# Editing a helical minibinder against a RICIN domain-containing protein

An asparagine in a loop, able to hydrogen-bond through both side chain and backbone, marks this mostly strand-built site on a RICIN domain-containing protein from Actinomycetes.

Target sequence: MAKFTATLMARHSNKLASVIGESADKGAKVVQWTDKGKTNQEWSLETTNAGYYVVRAVHSGKALSVLGEGLQDGAEAVQWDYVNKLNQEWRLVQQDNGYFSIEARHSGKALSVTAEGGEDGATLVQWAYKGKHNQHFRLG

Starting binder, 75 residues: EGFVEQNKGLSLEEIKKKFYDIMSLVIKIWYQVMEVKAEGGYSKEELRKKFDEWFKHIREDIEEFDKEYEEKKRQ

The two are predicted to dock like this:
């Protein structure tokens, strides 16, 4: 299915979803970070035949995943080897002004920057969708 | 397995609608990505190269679907 590369810019902070420290390790956290033009801030999005996306960090090839298949608010977003699990598949839902929410298939929860933090290094987690700007992403 | 087979619990008409709804969203997202890249200073040549790469995958998906759909329709 269709495949393309994009940055994921959080609406509240204008920072990019990034794998912390350019780590190649599975389990490395995904955080927001100022755009540095690096491949740990670029994501390959590929549609599944069910219309969800596998979202892979370009530098590592690893899939955006909810740690441990957690169902709770606050479960961390990490990179992980893709193993065809629902916590590694994401629905892109168009919101307003060209922003999307990015919802984990297993839980239905939205990719979110924790506590609406504005700083580099604030972690990304899943959280029940509340329509807040820390749950909105512009693809670029 | 192809898209039609993976959705065989739906009618062929429903499968066709589902496939093209997915493609429509992909194309919309792709236009946003290209617009953002242009704002970020990508040259016209760089954007054309990215367009060709992206659209190749879209064309392949549509062609593959159309072939499978027509085969299933004739059964």

Nothing here comes from an assay; all structures and effects on binding are model predictions. Each step edits the running best, initially the starting binder, and is compared with it.

## Step 1: p.Ile22Leu

My annotation for p.Ile22Leu: predicted to be a far worse binder. In binder helix 2, Ile22 rests against target Gly51. Leucine only moves a branch point, yet the variant cannot be placed reliably, so contacts don't explain the drop.

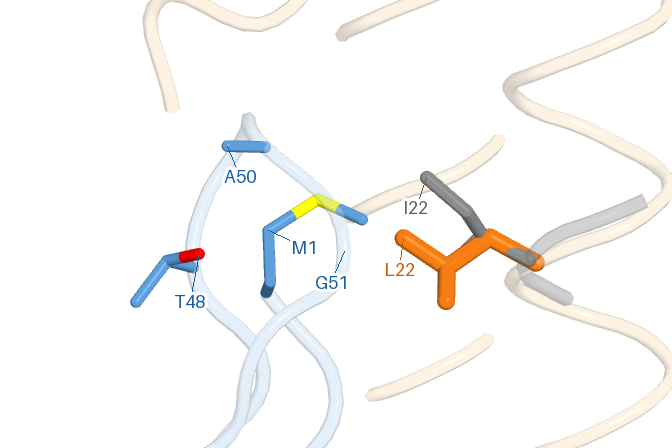
p.Ile22Leu is overlaid on the earlier pose, old side chain gray and new orange, with target Met1, Thr48, Ala50 and Gly51 in blue. Each close-up shows one of several predicted models, with close polar atoms joined by dashes; some don't hold up in repeat predictions, and the text doesn't count them.

## Step 2: p.Val26Leu/p.Lys37Leu/p.Ile58Tyr

If I had to sum up the prediction for p.Val26Leu/p.Lys37Leu/p.Ile58Tyr, it'd be much worse. Beforehand, binder Val26 touches target Ala2, binder Ile58 grazes it, and binder Lys37 hydrogen-bonds to the target's Gly140 backbone. No dependable pose emerges; crowding or a lost bond could be responsible.

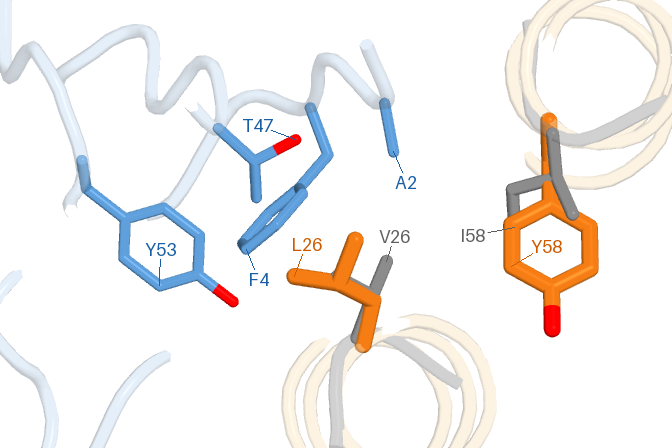
p.Val26Leu and p.Ile58Tyr are overlaid on the earlier pose beside target Ala2, Phe4, Thr47 and Tyr53.

## Step 3: p.Phe3Val

For p.Phe3Val, predicted binding is far lower. Phe3, in binder helix 1, lies against target Asn49. Valine may be too short to replace the ring, though the variant's placement is too uncertain to tell.

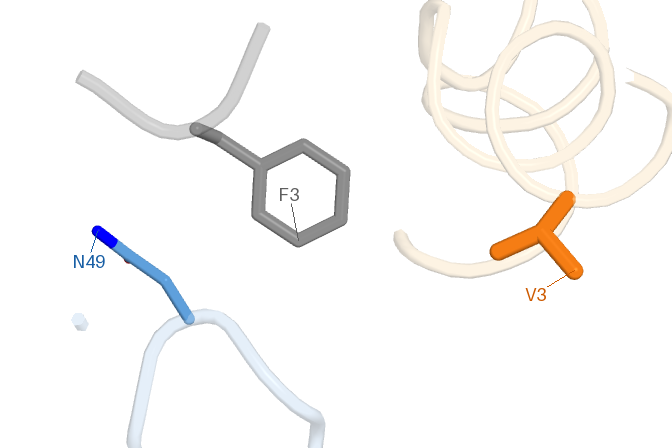
p.Phe3Val is overlaid on the earlier pose beside target Asn49.

## Step 4: p.Ile22Phe

My note on p.Ile22Phe: expected to be a far better binder. Where isoleucine meets only target Gly51, phenylalanine also reaches Thr47 and Tyr53. A flat ring probably suits the open surface over a glycine. Binder Glu1 also gains a backbone hydrogen bond to target Asn49, though some packing elsewhere goes. This edit carries forward.

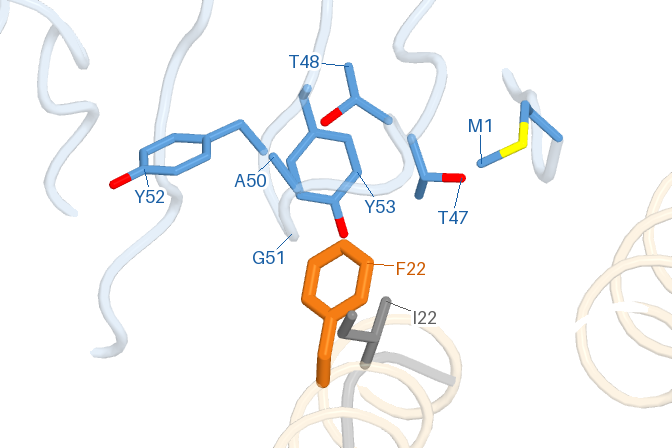
p.Ile22Phe is shown with target Thr47, Gly51, Tyr52 and Tyr53.

## Step 5: p.Glu1Thr/p.Phe22Ser/p.Lys50His

Summed up, the prediction for p.Glu1Thr/p.Phe22Ser/p.Lys50His is far worse. No trustworthy pose remains. Losing the ring over target Gly51 is a plausible cause, but binder Glu1, bonded to target Asn49, and binder Lys50, skimming target Thr5, change too.

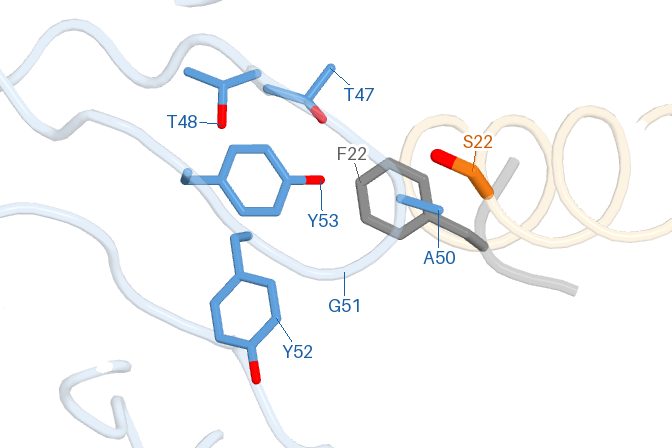
p.Phe22Ser is shown with target Thr47, Gly51, Tyr52 and Tyr53.

## Step 6: p.Phe3His

For p.Phe3His, modelled binding is much lower. Phenylalanine's packing against target Asn49 gives way to no lasting contact, and binder Glu1 loses its bond to that asparagine. A smaller, more polar ring apparently cannot hold this end in place.

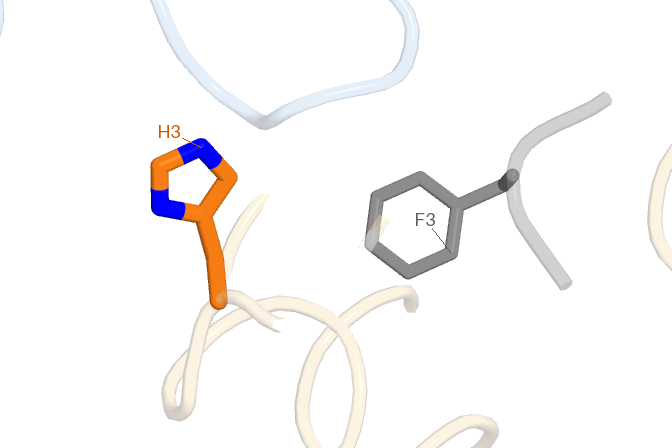
p.Phe3His is shown with the old binder overlaid on the new pose and no target residue close enough to draw.

## Step 7: p.Val26Thr

My annotation for p.Val26Thr: predicted to be a better binder. This helix 2 position keeps its contact with target Thr47 and adds packing and a hydrogen bond to target Tyr53. Threonine is shaped like valine, so it probably supplies a hydroxyl without crowding. Binder Asn7 also gains a bond to the target's Asn49 backbone. Thr26 joins the running best.

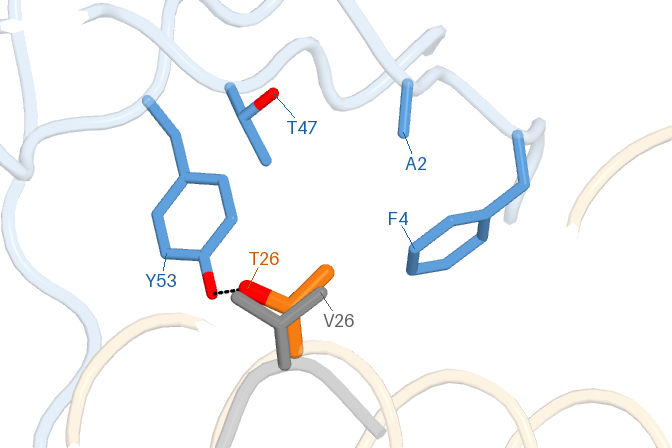
p.Val26Thr is shown with target Ala2, Phe4, Thr47 and Tyr53.

## Step 8: p.Lys28Leu

In a word, the prediction for p.Lys28Leu is neutral. Binder Lys28 lies against target Gln94 and hydrogen-bonds to it, while leucine hardly reaches it. The bond seems to add little, perhaps because water serves equally well. Lys28 stays.

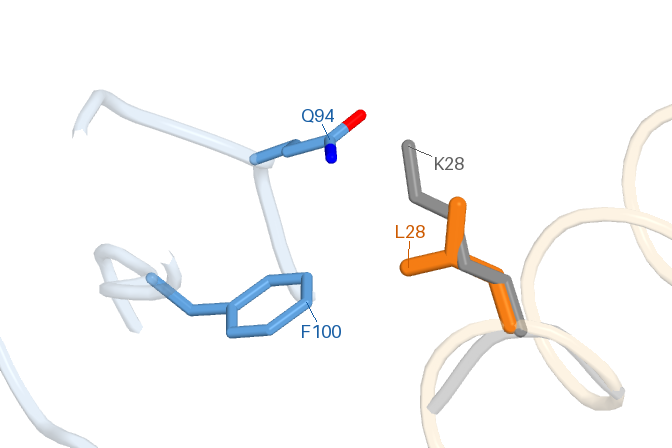
p.Lys28Leu is shown with target Gln94 and Phe100.

## Step 9: p.Thr26Met

For p.Thr26Met, computed binding is lower. Methionine touches target Ala2 and Thr47 but gives up both the packing and the hydrogen bond with Tyr53. Extra nonpolar reach seems a poor trade for that hydroxyl.

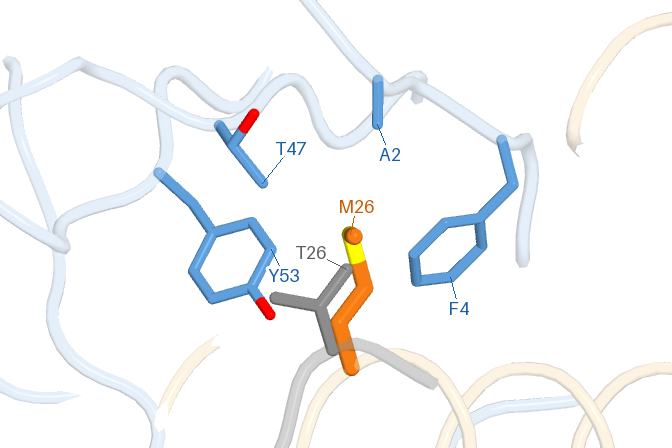
p.Thr26Met is shown with target Ala2, Phe4, Thr47 and Tyr53.

## Step 10: p.Val33Gln

My note on p.Val33Gln: expected to be a worse binder. From helix 2, both side chains contact target Phe4, Ala6, Leu139 and Gly140. That patch is largely nonpolar, so the likely cost is burying an amide without a partner.

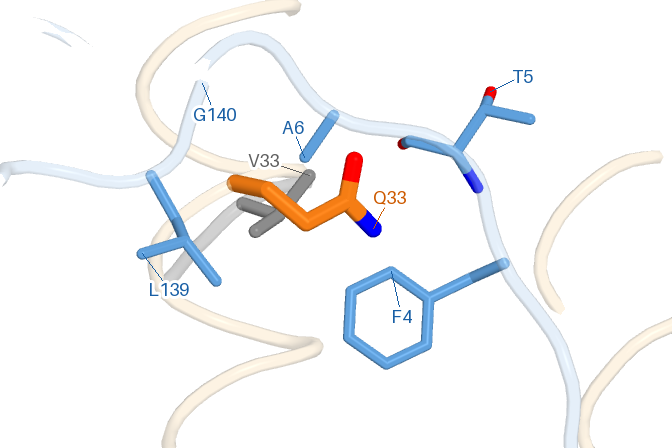
p.Val33Gln is shown with target Phe4, Ala6, Leu139 and Gly140.

## Step 11: p.Glu1Met/p.Gln6Ala/p.Phe22Tyr

If I had to give p.Glu1Met/p.Gln6Ala/p.Phe22Tyr a one-word prediction, it'd be neutral. Binder positions 1 and 6 keep their contacts with target Asn49. Tyrosine preserves the ring's packing and adds hydrogen bonds to the target backbone at Thr48 and Tyr52, which may only repay the cost of shedding water. None of these edits is kept.

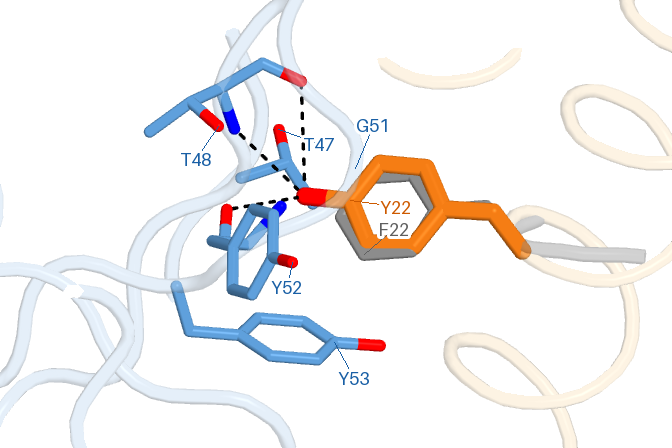
p.Phe22Tyr is shown with target Thr47, Thr48, Gly51, Tyr52 and Tyr53.

## Step 12: p.Phe3Arg/p.Leu25Lys/p.Gln32Thr

For p.Phe3Arg/p.Leu25Lys/p.Gln32Thr, predicted binding is far lower. Binder positions 1, 3, 6 and 7 all let go of target Asn49, and position 32 leaves target Phe100. Binder Lys25 bonds to the backbone of target Leu92, which leucine only brushes, but that apparently cannot compensate.

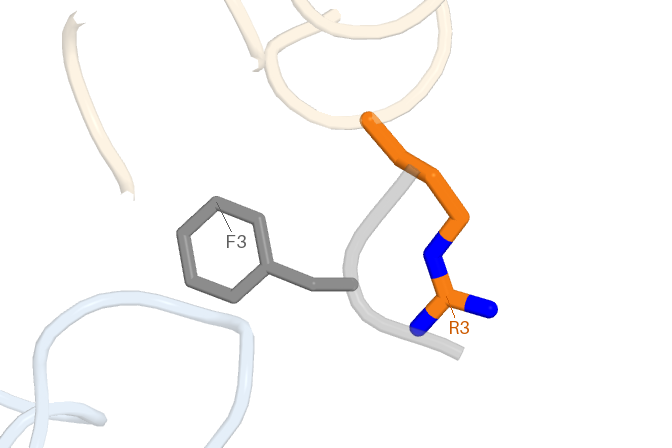
p.Phe3Arg is shown with the old binder overlaid on the new pose and no target residue within drawing range.

## Step 13: p.Ile29Val

My annotation for p.Ile29Val: predicted to be a neutral change. Either side chain sits against target Phe4, Leu92 and Phe100, so this hydrophobic patch seems to tolerate one carbon fewer. The running best keeps Ile29.

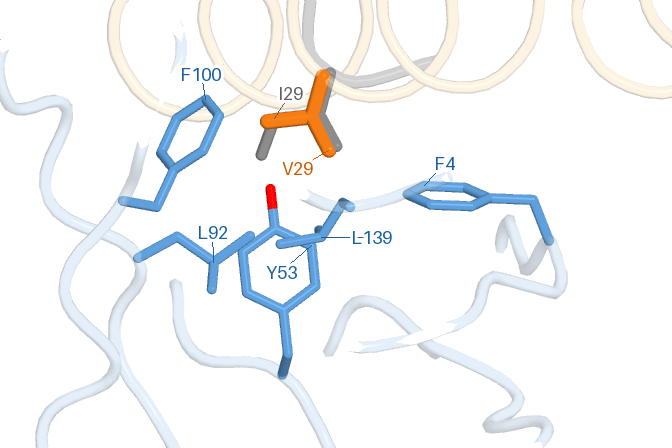
p.Ile29Val is shown with target Phe4, Leu92 and Phe100.

## Step 14: p.Phe3Arg

Summed up, the prediction for p.Phe3Arg alone is much worse. Arginine still touches target Asn49, but binder Glu1 and Asn7 lose their hydrogen bonds there. A flexible, charged side chain probably positions helix 1 less well than phenylalanine, and could account for much of step 12's drop.

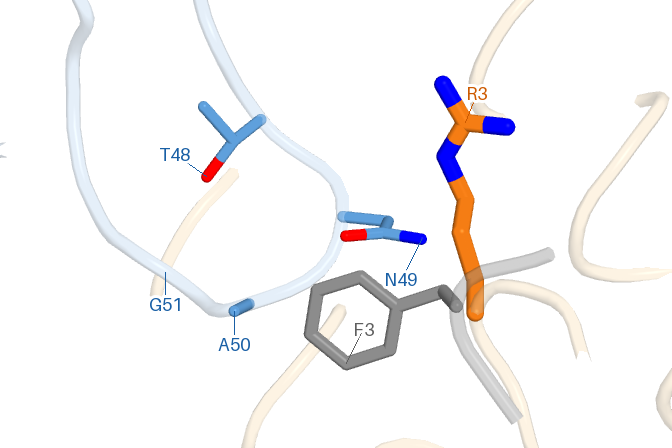
p.Phe3Arg is shown with target Thr48, Asn49, Ala50 and Gly51.

## Step 15: p.Trp30Ile/p.Lys37His/p.His57Val

For p.Trp30Ile/p.Lys37His/p.His57Val, modelled binding is steady. Binder position 30 still meets target Phe4, and 37 still bonds to the target's Gly140 backbone. Position 57 keeps target Ala2 and adds Met1. Gains and losses elsewhere may cancel, and the running best is unchanged.

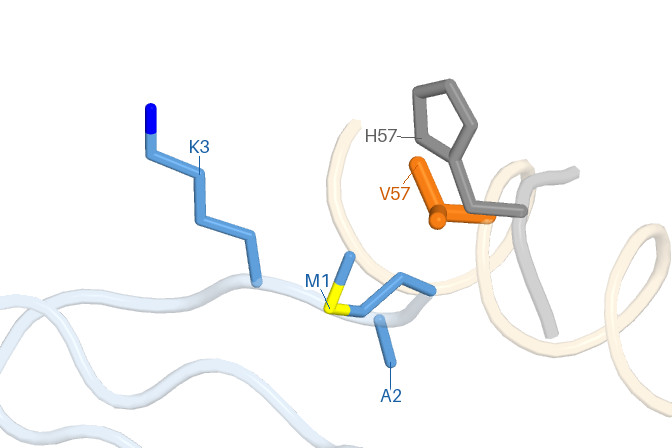
p.His57Val is shown with target Met1, Ala2 and Lys3.

## Step 16: p.Phe22His

My note on p.Phe22His: expected to be a worse binder. Histidine retains target Thr47, Gly51 and Tyr53 and bonds to the Gly51 backbone, but loses Tyr52. This surface seems to prefer a larger, less polar ring.

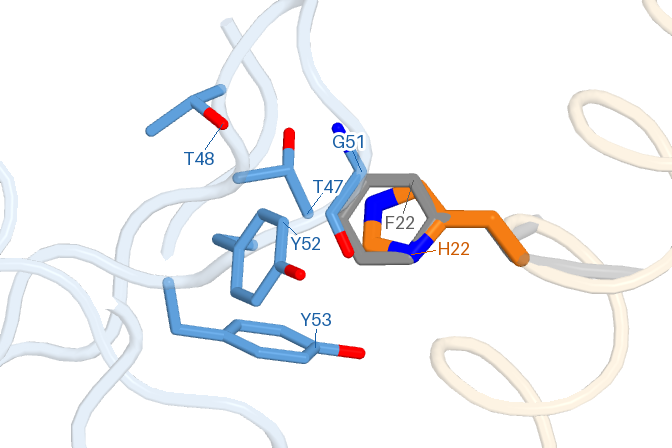
p.Phe22His is shown with target Thr47, Gly51, Tyr52 and Tyr53.

## Step 17: p.Trp54Phe/p.His57Glu/p.Asp61Trp

In a word, the prediction for p.Trp54Phe/p.His57Glu/p.Asp61Trp is better. All three sit in binder helix 3. Phe54 keeps target Phe4 but releases Ala2 and Lys3. Binder Glu57 stays against target Ala2 and adds a hydrogen bond to the Lys3 backbone. Binder Trp61 keeps target Met1 and trades aspartate's bond to the Ala2 backbone for packing against Ala2 and Thr47.

The helix may now fit the target's N-terminus more snugly, though no single edit can take the credit. All three carry forward.

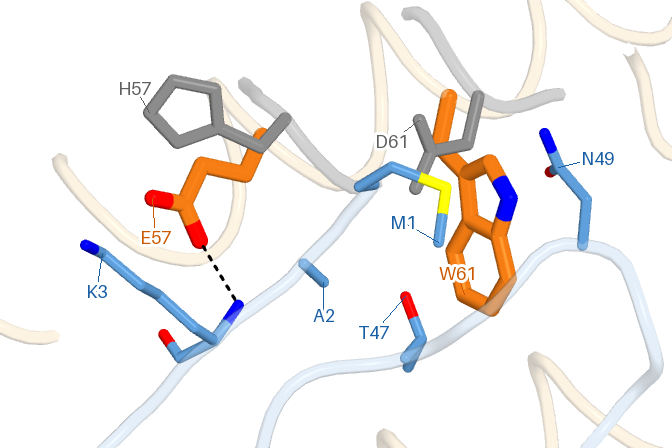
p.Asp61Trp and p.His57Glu are shown with target Met1, Ala2, Lys3 and Thr47.

## Step 18: p.Asn7Glu/p.Lys18Glu/p.Trp30Ile

For p.Asn7Glu/p.Lys18Glu/p.Trp30Ile, computed binding is far lower. Binder position 7 loses its bond to the target's Asn49 backbone, possibly because glutamate cannot donate one, and 18 loses a glancing contact with target Ala50. Binder Lys8 also comes near the like-charged target Arg105. Ile30 retains target Phe4, as in the neutral step 15, so suspicion leans toward the glutamates.

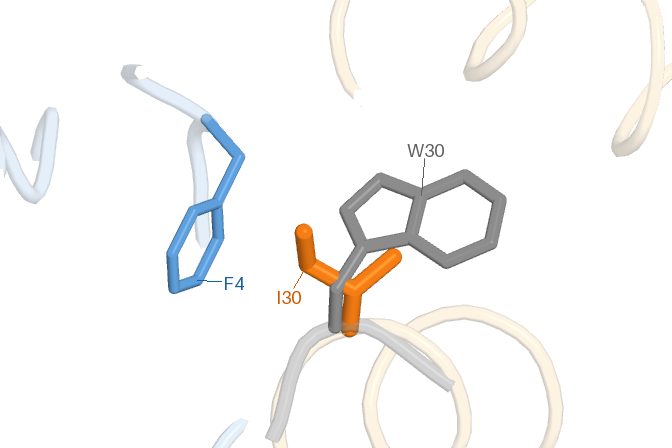
p.Trp30Ile is shown with target Phe4.

## The overall best design

The step 17 design, carrying p.Ile22Phe/p.Val26Thr/p.Trp54Phe/p.His57Glu/p.Asp61Trp, is predicted to bind far better than the start, with a confidently modelled interface.

Final sequence: EGFVEQNKGLSLEEIKKKFYDFMSLTIKIWYQVMEVKAEGGYSKEELRKKFDEFFKEIREWIEEFDKEYEEKKRQ

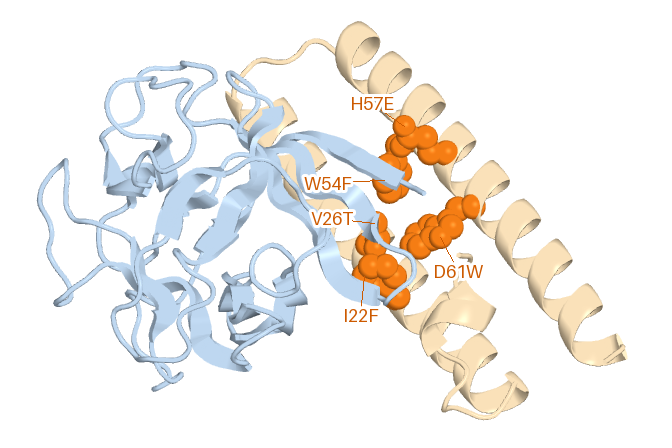
The whole final complex shows the target in pale blue, the binder in pale orange and side chains that differ from the start as orange spheres.

## What this target wants

The predictions favor two aromatic anchors on the binder. Phe3 lies against target Asn49, supported by hydrogen bonds from binder Asn7 and the backbone of position 1. Phe22 covers target Thr47, Gly51, Tyr52 and Tyr53, and tyrosine appears acceptable there too.

Further along helix 2, they favor a small hydroxyl-bearing threonine at 26 for target Tyr53, and branched nonpolar residues at 29 and 33 around target Phe4. In helix 3, they favor Phe54, Glu57 and Trp61 as a set. Binder Lys28 looks negotiable.

They argue against valine, histidine or arginine at binder position 3, leucine, histidine and probably serine at 22, methionine at 26, and glutamine at 33. Glutamates at 7 and 18 are suspect, though neither is tested alone. An added hydrogen bond looks most promising when the packing around it survives.